# Helical recognition of V-type ATP synthase subunit F

The target is subunit F of a V-type ATP synthase from an unclassified Candidatus Aminicenantes bacterium, and the sequence may represent one domain.

Target sequence: MREAKIAVISPEKSAYFFRLLGFKVFCPQNQSEVREKLRTLEEEKVVVCLLHQSFLSETKDIIEELRSKTFPIILLFSSYQDALDALREWVVETTLKITGSHELISKRQKNEST

The binder is a helical miniprotein of 67 residues.

Starting sequence: MSEVEYQALQILENVKKSPLFSKEDLDELESIVEELVENEDDEEKSMKKFFELAALIISIIKEKKSQ

The target's site combines a largely nonpolar surface, including Ile6, Val47, Phe71 and a helix running from Leu84 to Thr99, with the charged Arg2 and Arg88. Nothing here is measured in a laboratory: structures and effects alike are computed. Each variant is compared with the template, the best design so far.

## The third helix and neighboring loops

The A55L/I58V variant's predicted engagement with the target fades sharply. In the starting binder, Ala55 rests on target Ala4 and Ile6, while Ile58 meets Val47, Phe71 and Trp90. The edits enlarge one side chain and shorten the other, but no reliable pose emerges to show which matters.

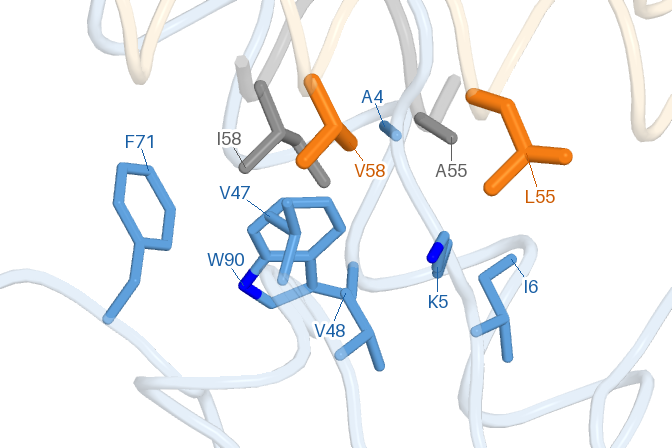
A55L and I58V near target Ile6, Val47 and Trp90, with old side chains gray, new ones orange and target residues blue. The close-ups each come from a single predicted structure, whose polar contacts are dashed; the discussion ignores those that don't recur across predictions.

The binder bearing D41K and K62E is predicted to fall far short of the template. Both edits reverse a charge, at binder Asp41, which has no stable partner, and Lys62, which lies against target Phe71. The variant's placement is too uncertain to explain the loss.

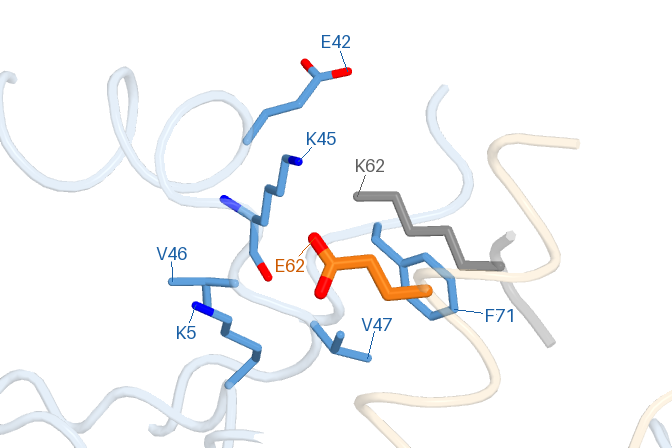
K62E near target Lys5, Val47 and Phe71.

In models of the complex, the S18D/I60M variant binds much less favorably. Binder Ser18 originally touches target Thr99, and Ile60 touches Arg2. A new charge or a more flexible side chain could disturb these contacts, though the variant settles into no dependable arrangement.

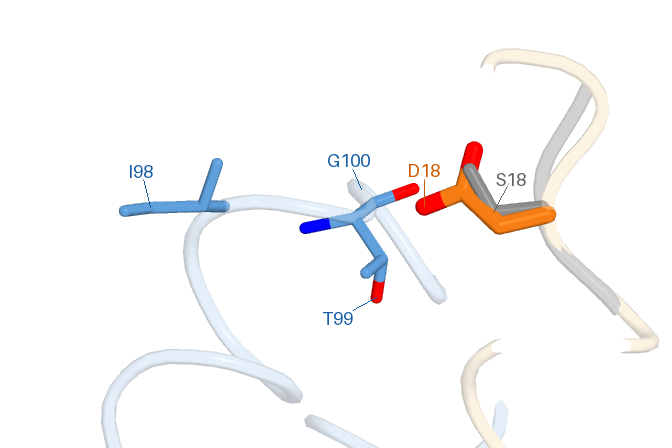
S18D near target Ile98 and Thr99, with the variant laid onto the earlier design's pose.

The K48Y/I61V variant shows much poorer predicted binding. A ring replaces binder Lys48 against target Leu21, and binder Ile61 loses a carbon beside target Ile98. The new contacts cannot be read with confidence.

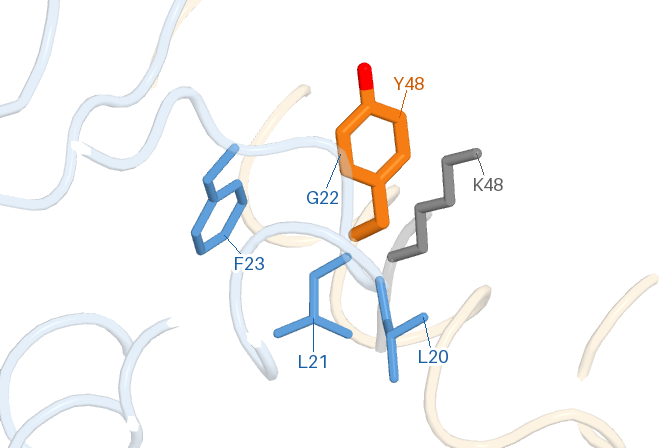
K48Y near target Leu20, Leu21 and Phe23.

With K48L and K62L, modelled engagement drops steeply. Leucine might seem suited to target Leu21 and Phe71, the two lysines' partners, yet no convincing complex forms. Removing two charges may cost more than the nonpolar surface repays.

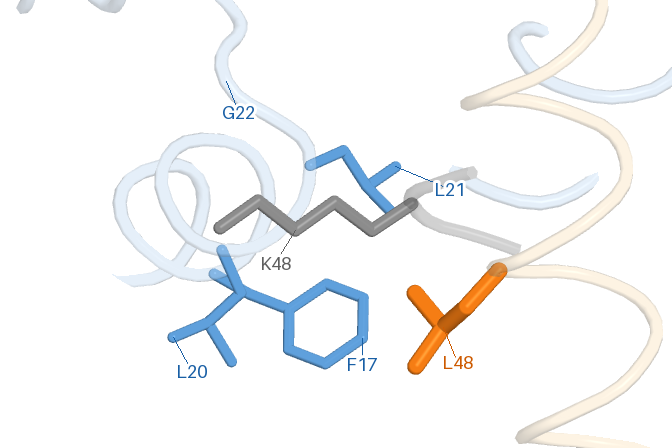
K48L near target Phe17, Leu20 and Leu21.

The binder carrying I60H and K65E is expected to underperform the template badly. Histidine replaces the isoleucine beside target Arg2, while binder Lys65 has no regular contact to lose. The binding geometry is again unresolved, leaving the cause open.

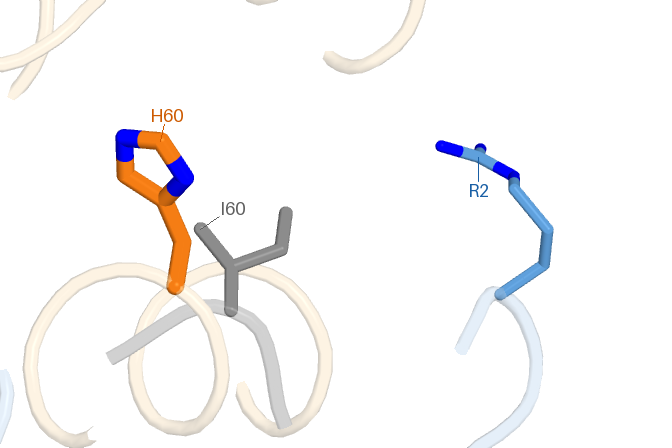
I60H beside target Arg2.

In the computed complex, the A55L/I61A variant binds far more favorably and becomes the template. Binder Leu55 keeps target Ala4 and Ile6 and adds Lys5, while the smaller Ala61 still touches Ile98. Binder Phe50 and Phe51 gain target Val91, and Ile57 gains Ile98, although Ile11 leaves Val92 and Phe51 leaves Leu21. Adding bulk at one point and removing it at another plausibly seats the helix better. Neither edit earns sole credit, and A55L fares very differently when paired with I58V.

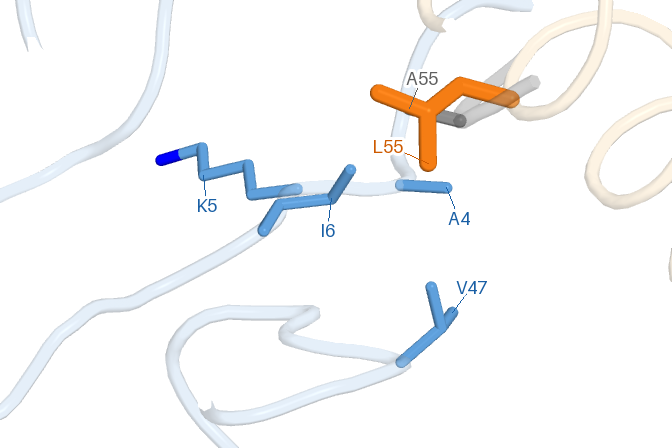
A55L against target Ala4, Lys5 and Ile6.

The I57T/K62E variant shows much weaker computed binding. Binder Ile57 packs against target Thr95 and Ile98, whereas threonine only grazes Thr95 and Thr99. Glu62 retains the contact with target Phe71, so the lost nonpolar packing at position 57 is the likelier cause.

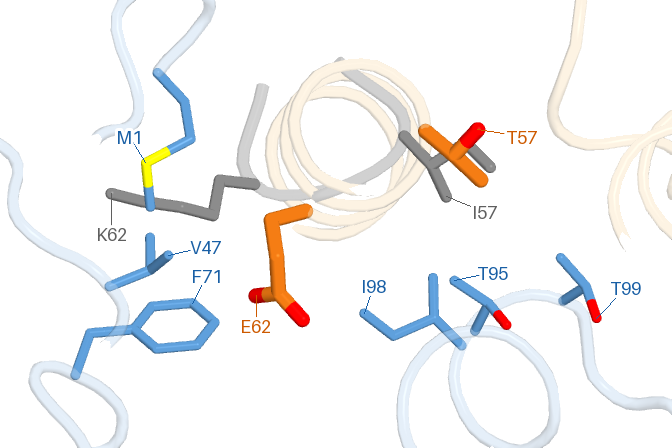
I57T and K62E near target Phe71, Thr95 and Ile98.

## The first helix and the flanks of the third

The E3S/E52Q variant's engagement likely remains steady, and the template stands. At binder position 3, a hydrogen bond replaces the salt bridge to target Arg88, while position 52 has no lasting contact in either form. That salt bridge appears dispensable.

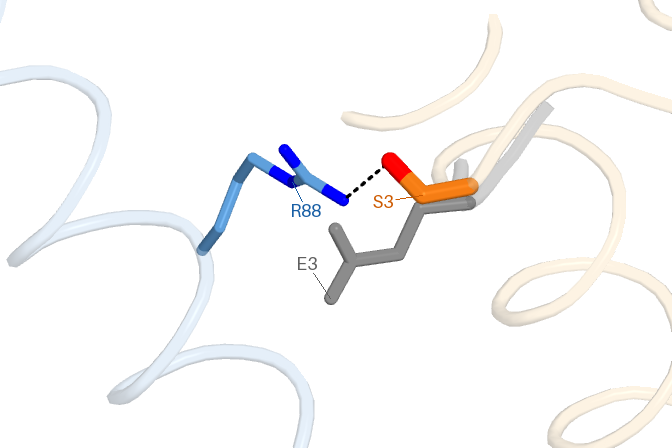
E3S beside target Arg88.

The binder bearing N14A and L56I is predicted to trail the template by a wide margin. Ala14 touches target Thr99 as asparagine does, but Ile56 gives up leucine's contact with target Arg2, and binder Phe51 loses Leu84. Isoleucine branches closer to the backbone, which may suit this helical position poorly.

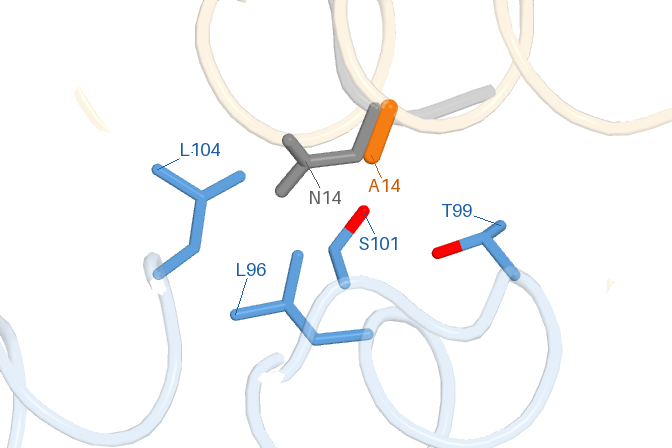
N14A near target Leu96 and Thr99.

In models, the I58F/E63L variant binds far less favorably. In the template, binder Ile58 nestles among target Val47, Phe71, Trp90 and Thr94, while Glu63 merely brushes Met1. A ring might crowd that cluster, but no trustworthy pose is available to confirm it.

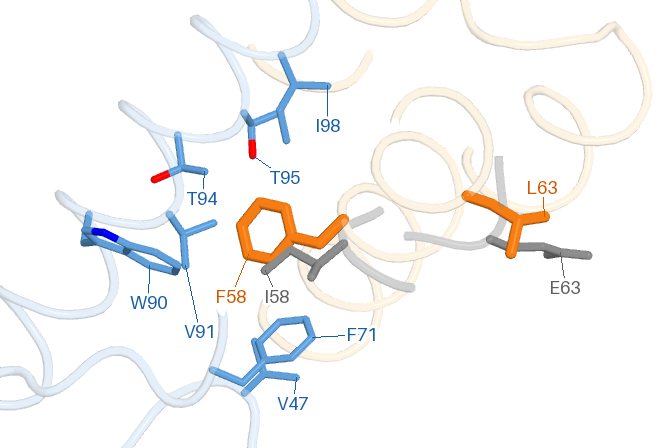
I58F and E63L, with target Val47, Phe71 and Trp90.

The N14L/L56W variant shows markedly poorer predicted binding. Binder Leu14 adds target Thr95 and Leu96 to Thr99, and Trp56 adds Met1 to Arg2. However, binder Ile57 loses target Thr95, suggesting that extra bulk on the flanks disturbs the central packing.

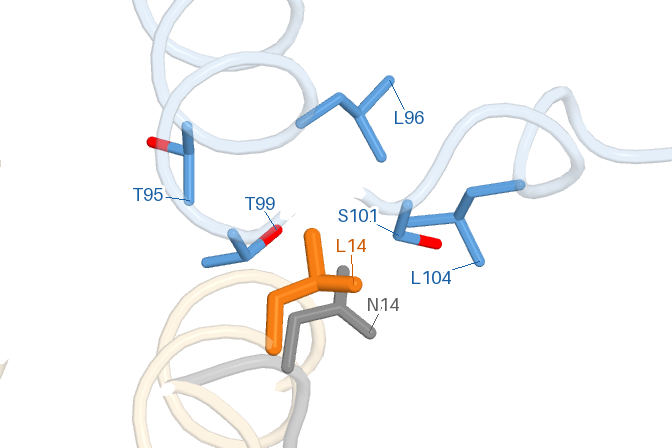
N14L near target Thr95, Leu96 and Thr99.

## Around target Phe71 and Trp90

With A54G and K62E, predicted engagement intensifies, and this variant becomes the template. Binder Ala54 packs against target Val91, whereas glycine only skims Val91 and Thr95. Glu62 stays on target Phe71, binder Glu63 gains Met1, and Phe51 loses Ile6. These contacts do not readily explain the gain, though removing a methyl group may let the helix settle differently. K62E also occurs in two much poorer variants, so its own contribution is unclear.

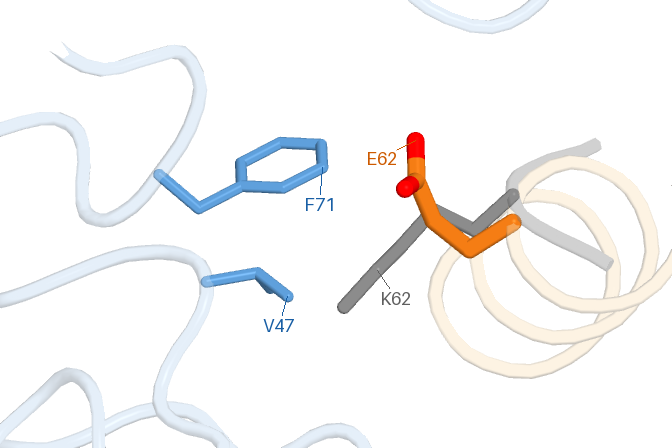
K62E near target Val47 and Phe71.

The binder bearing I11T and I58F is expected to perform far below the template. Binder Thr11 keeps target Thr95 but loses Val92, and Phe58 gains Val47 at the expense of Ile98. Binder Ile57 also loses both Thr95 and Ile98, consistent with a ring that displaces the neighboring packing, although I11T may contribute.

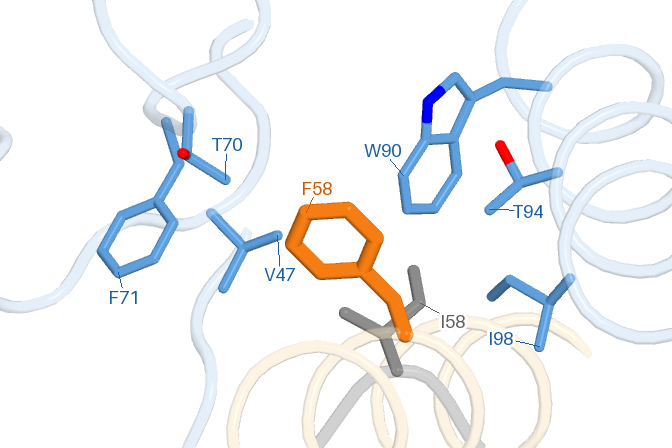
I58F among target Val47, Phe71, Trp90 and Ile98.

In the modelled complex, the I58S/I60M variant binds much less favorably. Binder Ser58 retains only target Phe71, giving up Trp90, Thr94 and Ile98, and Met60 slips away from Arg2. A small polar side chain probably leaves this nonpolar pocket underfilled.

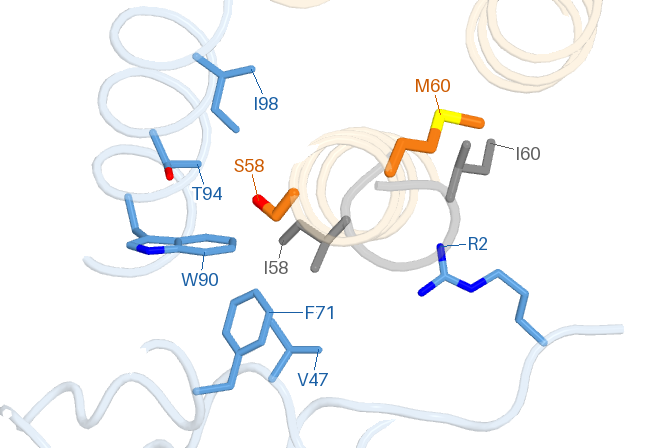
I58S and I60M, with target Arg2, Phe71 and Trp90.

The I58Y/E63V variant shows far poorer computed binding. Binder Tyr58 reaches target Val47 and Ile73 and hydrogen-bonds to the backbone of Thr70, but loses Ile98. Val63 forfeits glutamate's salt bridge to target Arg2 and its hydrogen bonds to the backbone of Met1 and Arg2. The ring's new contacts apparently cannot offset these losses.

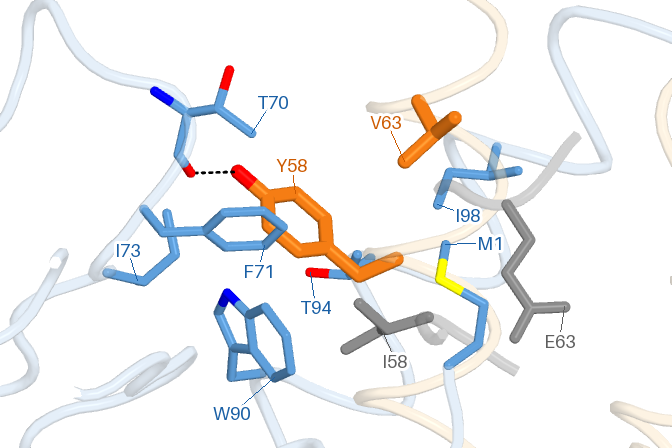
I58Y and E63V, with target Met1, Thr70, Phe71 and Trp90.

## Beside target Arg88

The Y6K/Q7E variant's engagement likely holds level, leaving the template in place. Binder position 6 has no consistent partner before or after. Glu7 turns glutamine's hydrogen bond with target Arg88 into a salt bridge and keeps the packing on Arg88 and Val92. The cost of stripping water from a charge may cancel the added attraction.

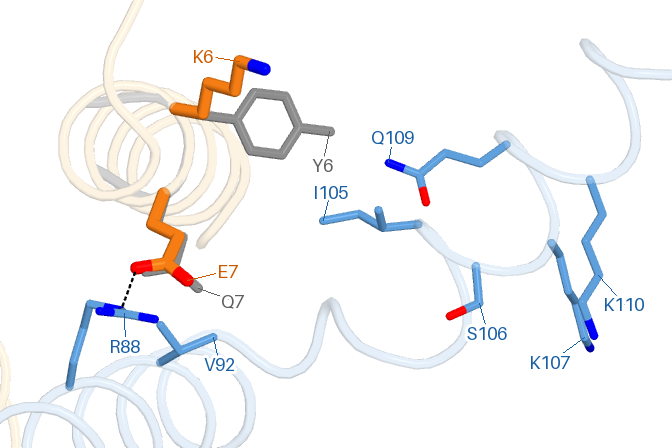
Y6K and Q7E near target Arg88 and Val92.

## The interface as a whole

The best design carries A54G, A55L, I61A and K62E. Its interface is modelled with confidence, and it is predicted to bind far better than the starting design.

Final sequence: MSEVEYQALQILENVKKSPLFSKEDLDELESIVEELVENEDDEEKSMKKFFELGLLIISIAEEKKSQ

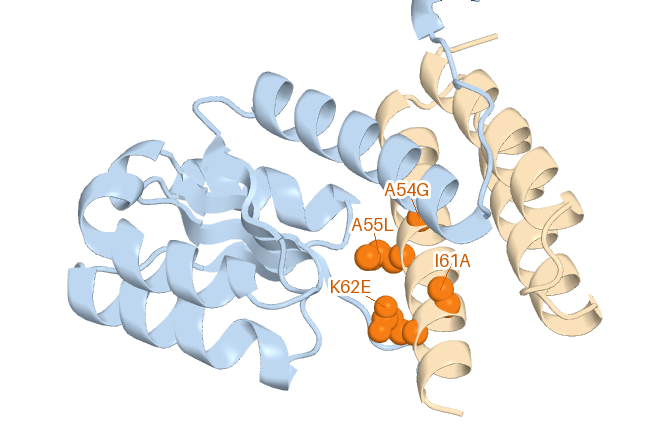
The final complex, with the target pale blue, the binder pale orange and side chains that differ from the start as orange spheres.

The predictions favor a closely fitted nonpolar face on the binder's third helix. Phe50 and Phe51, never varied, cover the region around target Arg88 and Val91. Leu55 lies along target Ala4 to Ile6, Ile57 meets Thr95 and Ile98, and Ile58 fits between Phe71, Trp90, Thr94 and Ile98. Small residues are favored at binder positions 54 and 61, in combination with Glu62 and Leu55 respectively.

At the rim, the preferred model surrounds target Arg2 with binder Asp25, Glu28 and Glu63, with Ile60 packed alongside. The binder's polar positions 3 and 7 accept either a neutral or an acidic side chain.

The predictions discourage rings or smaller side chains at binder position 58, a polar residue at 57, and nonpolar replacements at 63. Variants altering Ile11, Asn14, Ser18, Lys48, Leu56 or Ile60 also fare poorly. Because every edit comes with a partner, these are cautions about combinations, and together they suggest that fit matters more to this target than added contact.